# Shaping a nanobody against GTP cyclohydrolase 1 feedback regulatory protein

The nanobody covers a largely helical surface of GTP cyclohydrolase 1 feedback regulatory protein from *Xenopus tropicalis*. One stretch offers small and polar side chains beside a glutamate, while another mixes basic residues with valine and leucine. All structures and binding effects here are computed predictions, not measurements.

Target sequence: MPYVLISTQIRMETGPTIVGDEFSDTQLMAQLEADKRTVLGNNFSEYCVNEPPRVTLNKLEKLGYRVVSMTGVGQTLVWCLHKE

Starting nanobody: EVQLLESGGGEVQPGGSLRLSCAASGFAFSNSPMSWYRQAPGKQREWVSTITRKGRAYYAESVKGRFTISRDNAKNTLYLQMSSLRAEDTAVYYCAAFVRESEDDWPEFYWGQGTLVTVKP

Computed backbone of the complex, before any changes:
């Protein structure tokens, strides 16, 4: 999987940071220590960490990922990372 | 100095069981996720299992239901209970740690020396 998306709401200093979904690489989710949760009122699950995005980004950089793009949609910030 | 020392490898018949141990020192063990990897002759090293700081376990599909990872933070020891062993499980098994000294530190990855598991045909 060459691309990874992570996102957070307006609470950048504490998290949570969304790091995956049901199709995410299990090894990566384990390395990020992500917890899988079902979003209340929805039929899908996501992986999240109780850390600010800065910590998650530093882990991803050590794992060989680089940020290629970043955007905001409403109160959500999204980073797109790529690993060659 | 970070040190990871695996033990418990050996020869076993198909369907048998082994328990691997990894003694850790030189870092705050309870603050680090811990992993097992393995490398069979002529193959690339592959991920086997990870246990988080909070004790949540993740497994490669090939070992799910047969292997159980655990940790004892009081003894700074990581374990891998292997059961229903197959010939394809033959490999050198490595303990690994993704270490950082604080929440804000840049993490570092460390490996042990490995312990050989041989499942006889």
């Amino acid at each position: 999987m060459p691309y990874v998306l992570i996102s957070t709401q307006i609470r950048m200093e504490t998290g949570p940071t969304i790091v995956g979904d049901e199709f995410s690489d299990t090894q990566l989710m384990a390395q990020l220590e992500a917890d899988k949760r079902t979003v209340l009122g929805n039929n899908f699950s996501e992986y999240c960490v109780n850390e600010p995005p800065r910590v998650t980004l530093n882990k991803l950089e050590k794992l060989g990922y680089r940020v290629v793009s970043m955007t905001g949609v409403g109160q959500t910030l999204v980073w797109c990372l790529h690993k060659e | 100095e970070v040190q990871l020392l695996e033990s418990g490898g050996g020869e076993v018949q198909p369907g048998g069981s082994l328990r691997l141990s990894c003694a850790a020192s030189g870092f705050a063990f309870s603050n680090s996720p811990m992993s097992w990897y393995r490398q069979a002759p002529g193959k690339q090293r592959e991920w086997v299992s990870t246990i988080t700081r909070k004790g949540r376990a993740y497994y490669a599909e090939s070992v799910k239901g047969r292997f159980t990872i655990s940790r004892d933070n009081a003894k700074n020891t990581l374990y891998l209970q292997m059961s229903s062993l197959r010939a394809e499980d033959t490999a050198v098994y490595y303990c690994a740690a993704f270490v950082r000294e604080s929440e804000d530190d840049w993490p570092e990855f460390y490996w042990g020396q490995g312990t050989l598991v041989t499942v006889k045909p």

Numbering runs sequentially along each chain, without an antibody scheme. Substitutions are always in the binder, whose three variable loops are CDR1, CDR2 and CDR3. Each candidate is built from and compared with the working design, the best so far.

## 1. Positions 33 and 98

What happens with Pro33Asn in CDR1 and Phe98Asn in CDR3? Predicted affinity hardly changes, so the starting design stays. Asn33 rests against target Glu33 as proline did, but Asn98 loses the ring's packing with target Lys59, Lys62 and Leu63. New salt bridges, from binder Arg100 to target Glu33 and binder Glu103 to target Lys59, may compensate.

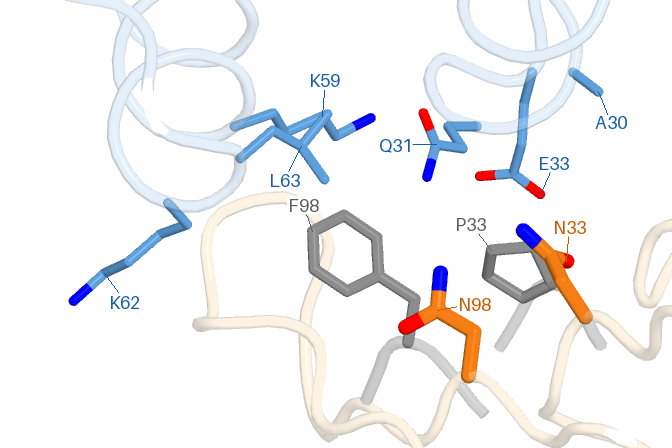
Phe98Asn and Pro33Asn near target Glu33, Lys59, Lys62 and Leu63, with old side chains gray, new ones orange and target residues blue. The close-ups each come from a single predicted structure, whose polar contacts are dashed; the text goes by what most predictions agree on, which may be fewer bonds.

## 2. Positions 33 and 106

How does Pro33Lys fare with Trp106Tyr in CDR3? This is a far poorer predicted binder and is dropped. Proline lay against target Glu33, and tryptophan against target Asn58 and Glu61. Lysine might seem a natural partner for Glu33, but the candidate cannot be placed reliably on the target, leaving the cause unclear.

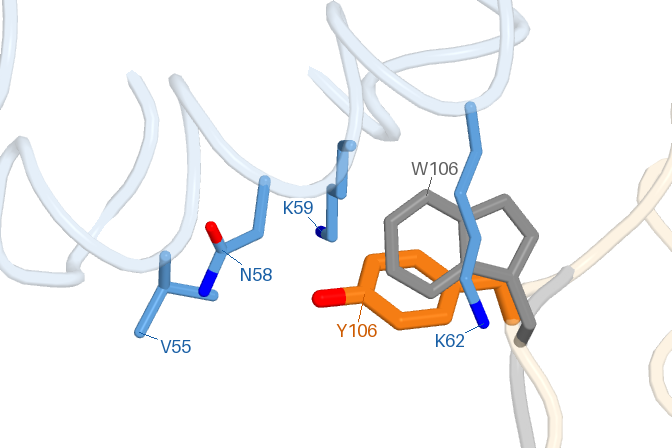
Trp106Tyr near target Val55, Asn58, Lys59 and Lys62, with the old binder overlaid on the new pose.

## 3. Positions 56 and 106

What follows from Arg56Lys in CDR2 and Trp106Leu? Predicted affinity increases, and both enter the working design. Arginine only grazed target Ala34, Asp35 and Lys36, whereas lysine forms a salt bridge with Asp35. The smaller Leu106 keeps contact with target Asn58 and gives up Glu61. The new charge pair plausibly helps, though either substitution could be responsible.

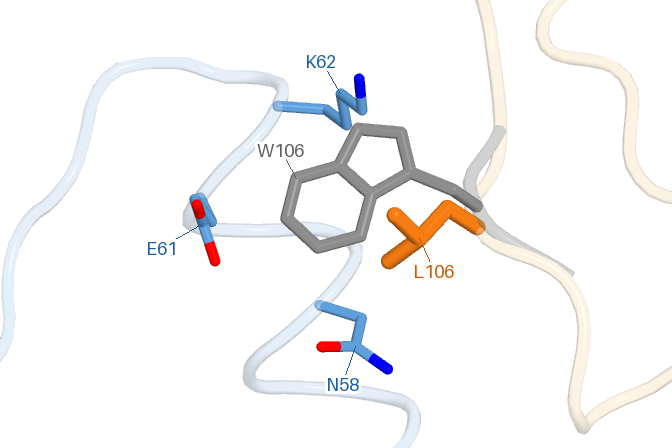
Trp106Leu beside target Asn58, Glu61 and Lys62.

## 4. Positions 98 and 108

What do Phe98Val and Glu108Ser do in CDR3? They bring a large predicted loss and are discarded. Phe98 lay against target Lys59, Lys62 and Leu63, while Glu108 paired with target Lys62. Shrinking the hydrophobic side chain while removing the charge may undermine this patch, but the new arrangement is too uncertain to interpret.

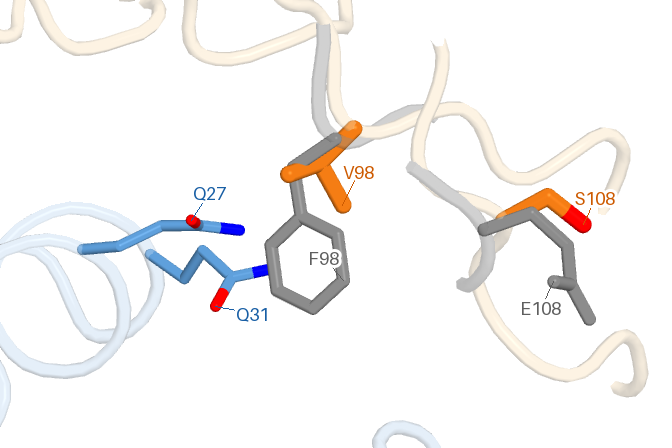
Phe98Val and Glu108Ser near target Gln27 and Gln31, with the old binder overlaid on the new pose.

## 5. Positions 58, 106 and 107

How does Tyr58Trp in CDR2 combine with Leu106Arg and Pro107Asp in CDR3? Predicted binding stays level, and none is kept. Tryptophan loses tyrosine's hydrogen bond to the target Ala34 backbone, but its larger ring reaches target Met29 and Tyr47. Arg106 merely brushes target Asn58, and Asp107 retains only Lys59 among proline's target partners Asn58, Lys59 and Lys62. Binder Asp105 gains a salt bridge to target Arg54, so gains and losses may cancel.

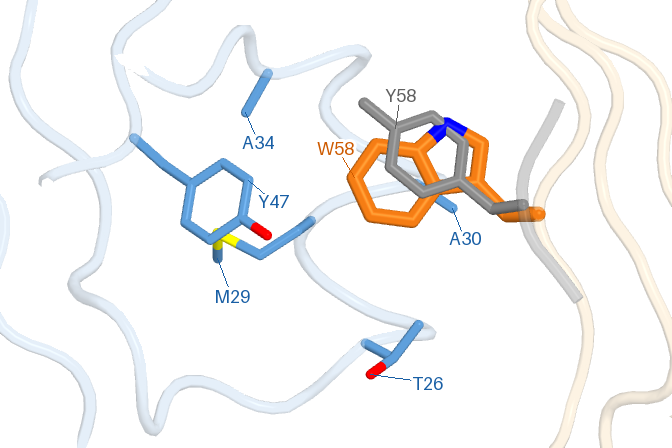
Tyr58Trp among target Thr26, Met29, Ala30, Ala34 and Tyr47.

## 6. Positions 28, 30 and 33

What comes of Ala28Ser, Ser30Thr and Pro33Val, all in CDR1? Predicted affinity increases greatly, and all three are carried forward. Binder positions 28 and 30 have no lasting target contact before or after, and valine meets target Glu33 as proline did. Binder Phe109 gains contact with target Lys62, while binder Arg53 loses its bridge to target Glu51.

These contacts do not explain so large a change. Replacing proline frees the backbone and restores an amide hydrogen, which might help the loop settle, although the earlier candidates lacking this proline brought no gain.

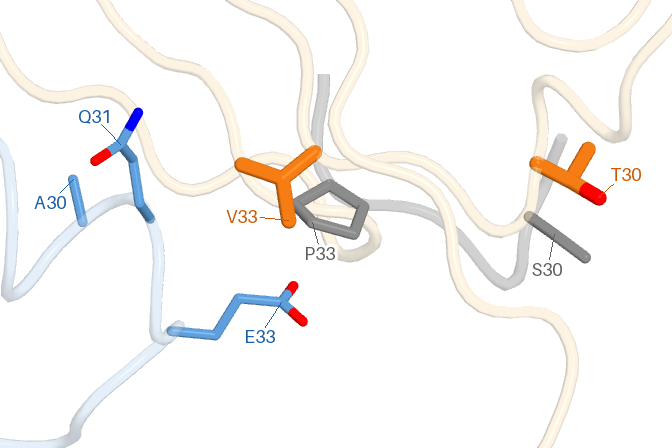
Pro33Val and Ser30Thr with target Ala30, Gln31 and Glu33.

## 7. Positions 103, 107 and 108

Do Glu103Asp, Pro107Phe and Glu108Asp in CDR3 shift the prediction? Predicted affinity is about the same, so the working design stands. The shorter Asp103 loses target Val55, which Phe107 picks up while releasing Lys62. Asp108 preserves the salt bridge to target Lys62. Binder Asp105 engages target Arg54 and Asn58, but binder Leu106 and Phe109 lose their packing, suggesting an even trade.

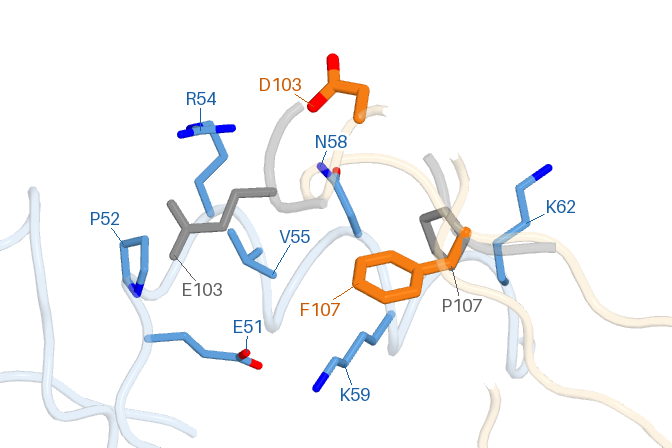
Pro107Phe and Glu103Asp near target Arg54, Val55, Asn58, Lys59 and Lys62.

## 8. Positions 98 and 107

What is the effect of Phe98Leu with Pro107Trp? There is no clear predicted gain or loss, and neither is adopted. Leucine maintains phenylalanine's contacts with target Lys59, Lys62 and Leu63, suggesting that a ring is dispensable there. Tryptophan keeps proline's partners and hydrogen-bonds to the target Val55 backbone. Salt bridges also appear elsewhere, perhaps offset by lost packing at binder Tyr58 and Leu106.

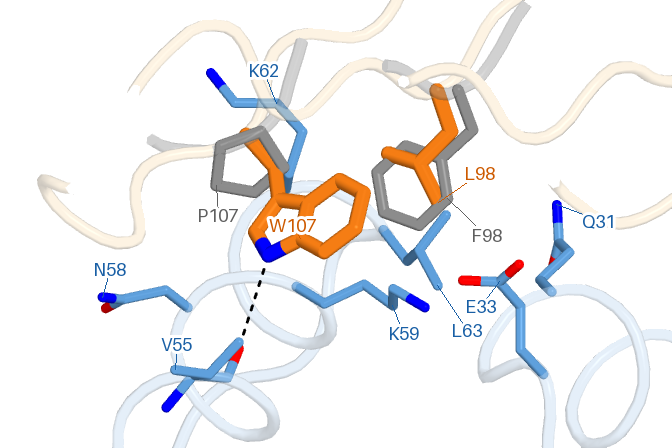
Pro107Trp and Phe98Leu beside target Val55, Asn58, Lys59, Lys62 and Leu63.

## 9. Positions 104 and 107

How does CDR3 respond to Asp104Thr and Pro107Phe? Predicted binding is essentially unchanged, and the pair is set aside. Neither residue at binder position 104 holds a target contact. Phe107 adds target Val55 to proline's partners, and binder Asp105 engages target Arg54, Val55 and Asn58. Binder Leu106 and Phe109 again lose their packing, which may balance the additions.

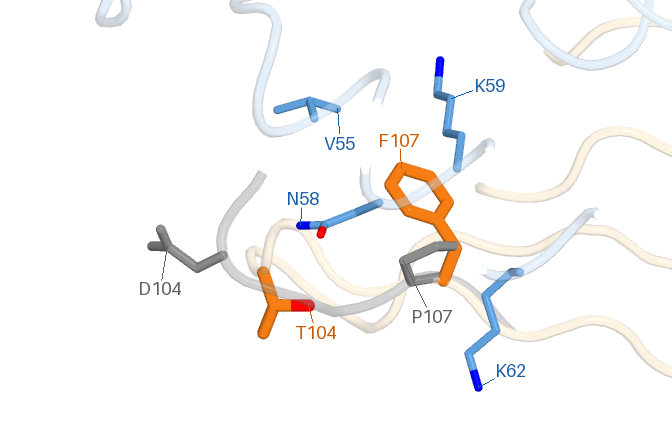
Pro107Phe and Asp104Thr with target Val55, Asn58, Lys59 and Lys62.

## 10. Positions 53 and 107

What happens when Arg53Lys in CDR2 accompanies Pro107Asp? The pair is predicted to impair binding and is left behind. Lysine reproduces arginine's salt bridge, packing and backbone hydrogen bond with target Glu33. Aspartate loses proline's contacts with target Asn58 and Lys62, keeping Lys59. Reduced packing could contribute, but candidate 5 carried Asp107 without a net loss, so the accompanying substitutions seem to matter.

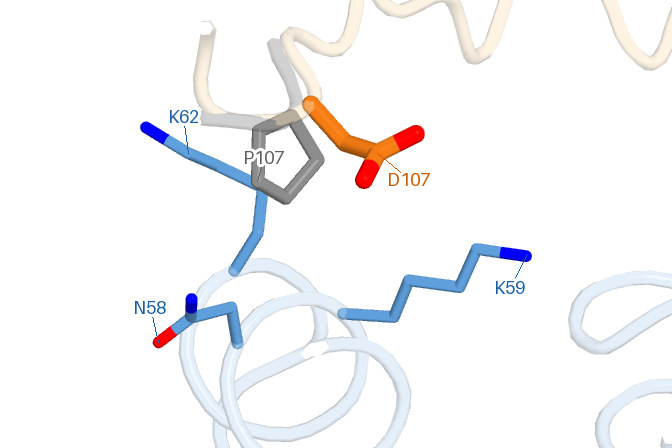
Pro107Asp beside target Asn58, Lys59 and Lys62.

## 11. Positions 98 and 107

Where does Phe98Leu with Pro107Phe lead? It gives a slight predicted gain, and both join the working design. Leu98 keeps only target Leu63, while Phe107 spreads across target Val55, Asn58, Lys59 and Lys62. Binder Asp105 again engages target Arg54, Val55 and Asn58. A ring suits valine and the hydrocarbon stems of lysines, but both substitutions appeared in neutral candidates, so the benefit may depend on their combination.

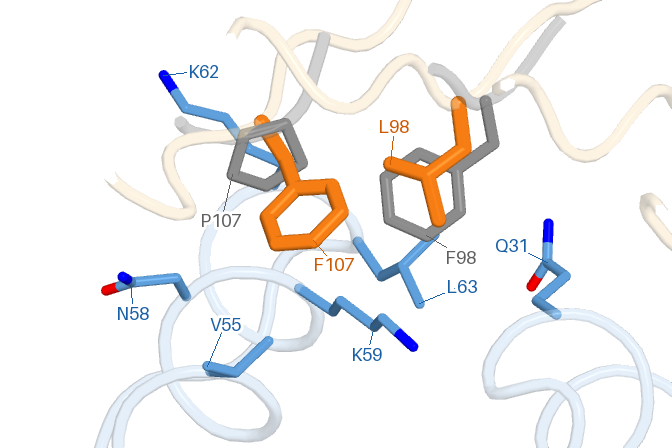
Pro107Phe and Phe98Leu near target Val55, Asn58, Lys59, Lys62 and Leu63.

## 12. Positions 30 and 32

What do Thr30Ser and Ser32Ala change in CDR1? Predicted affinity holds steady, and neither is retained. They remove a methyl and a hydroxyl group, respectively, at positions with no persistent target contact before or after. A backbone hydrogen bond appears between binder Asp104 and target Arg54, without evident benefit.

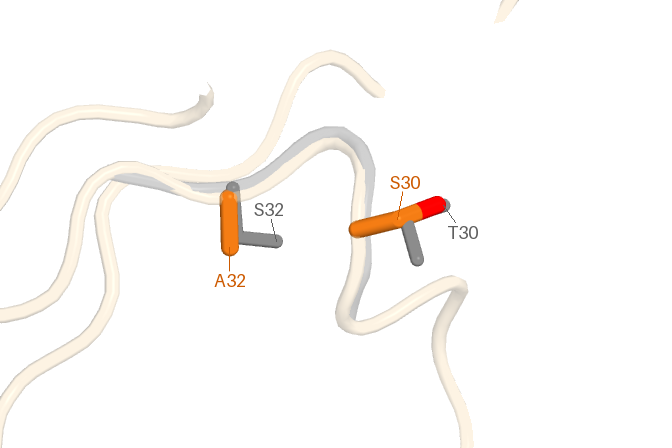
Thr30Ser and Ser32Ala, with no target residue near enough to draw.

## 13. Positions 32 and 100

How does Ser32Ala fare alongside Arg100Gln in CDR3? This is a slightly better predicted binder and becomes the working design. Ala32 makes no lasting target contact, and glutamine gives up arginine's salt bridge to target Glu51. Binder Thr50 gains packing with target Gln31. Removing a positive charge might help, since Arg100 sat near target Lys59 in the starting design. However, binder Arg53 now approaches that lysine, so the explanation is uncertain.

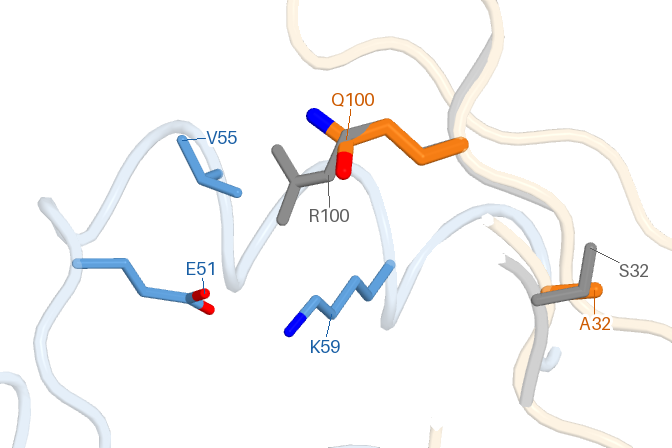
Arg100Gln and Ser32Ala with target Glu51, Val55 and Lys59.

## 14. Positions 53 and 107

What results from Arg53Tyr and Phe107Asn? Predicted affinity decreases sharply, and both are rejected. Arginine formed a salt bridge with target Glu33, and phenylalanine covered target Val55, Asn58 and Lys59. Tyrosine lacks the charge and asparagine the broad nonpolar face, so both patches may suffer. No dependable model of the complex emerges to test that idea.

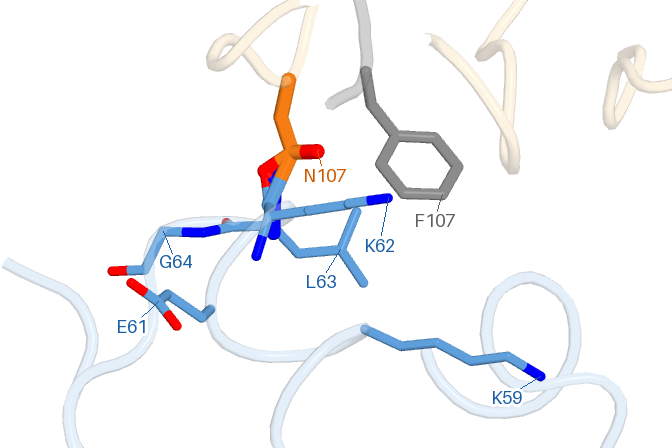
Phe107Asn near target Lys59, Glu61, Lys62 and Leu63, with the old binder overlaid on the new pose.

## 15. Positions 58, 101 and 108

What if Tyr58Asp joins the CDR3 substitutions Glu101Asp and Glu108Asp? Predicted binding barely moves, so the working design remains. Asp58 keeps tyrosine's contact with target Ala30 and adds Thr26. Binder position 101 has no regular target partner either way, and Asp108 still pairs with target Lys62. As in candidate 7, the shorter acid appears sufficient for that bridge.

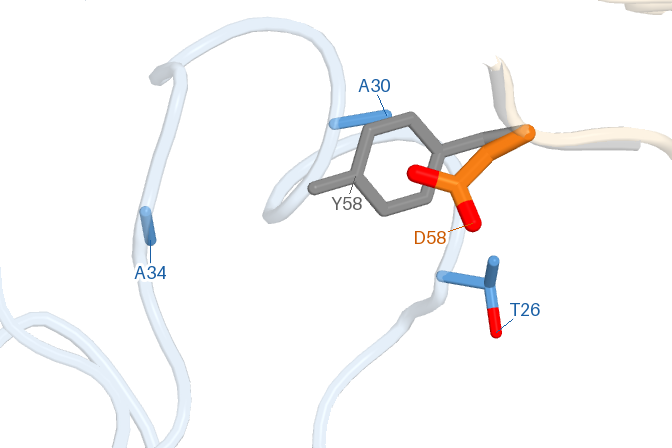
Tyr58Asp beside target Thr26, Ala30 and Ala34.

## 16. Positions 58 and 104

How do Tyr58Thr and Asp104Thr perform together? They are predicted to improve binding slightly, and both are kept. The compact Thr58 touches target Ala30 as tyrosine did, while Thr104 loses aspartate's glancing contact with target Arg54. A new hydrogen bond from binder Ser35 to target Gln31 may reflect a subtly better fit, but neither substitution can be credited alone.

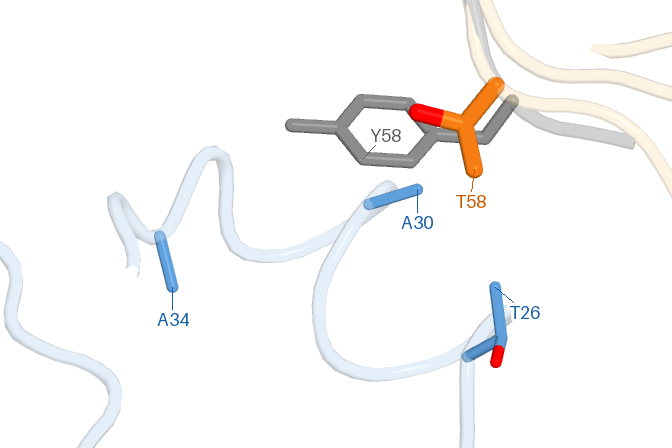
Tyr58Thr beside target Thr26, Ala30 and Ala34.

## What this target wants from a binder

Candidate 16 is the best overall, and a far better predicted binder than the start. It carries Ala28Ser, Ser30Thr, Ser32Ala, Pro33Val, Arg56Lys, Tyr58Thr, Phe98Leu, Arg100Gln, Asp104Thr, Trp106Leu and Pro107Phe.

Final nanobody: EVQLLESGGGEVQPGGSLRLSCAASGFSFTNAVMSWYRQAPGKQREWVSTITRKGKATYAESVKGRFTISRDNAKNTLYLQMSSLRAEDTAVYYCAALVQESETDLFEFYWGQGTLVTVKP

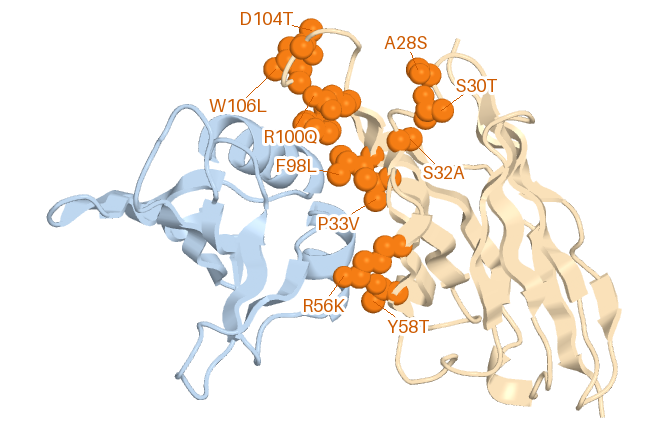
The final complex, with the target pale blue, the binder pale orange and side chains that differ from the start as orange spheres.

Around target Glu33, the predictions favor binder Val33 and Thr52 for packing and Arg53 for charge pairing. The largest predicted gain comes with Val33, Ser28 and Thr30 together. Along the neighboring helix, binder Ser35 and Tyr37 supply hydrogen bonds to target Gln31, with Tyr37 also reaching Gln27. Binder Trp47 covers target Thr26 and Gln27, while compact threonines at binder positions 50 and 58 suffice against target Ala30.

On the basic helix, the predictions favor nonpolar packing flanked by acids. Binder Leu98, Phe107 and Phe109 together cover target Val55, Asn58, Lys59 and Leu63. Binder Asp105 pairs with target Arg54, and either acid at binder position 108 can pair with target Lys62.

The combinations to avoid are Phe98Val with Glu108Ser and Arg53Tyr with Phe107Asn, each of which removes both a ring and a paired charge. Pro33Lys with Trp106Tyr is also strongly disfavored, and Arg53Lys with Pro107Asp less so. Extra salt bridges do not reliably raise predicted affinity, so the predictions favor preserving the packing and charge pairs together while refining the loops around them.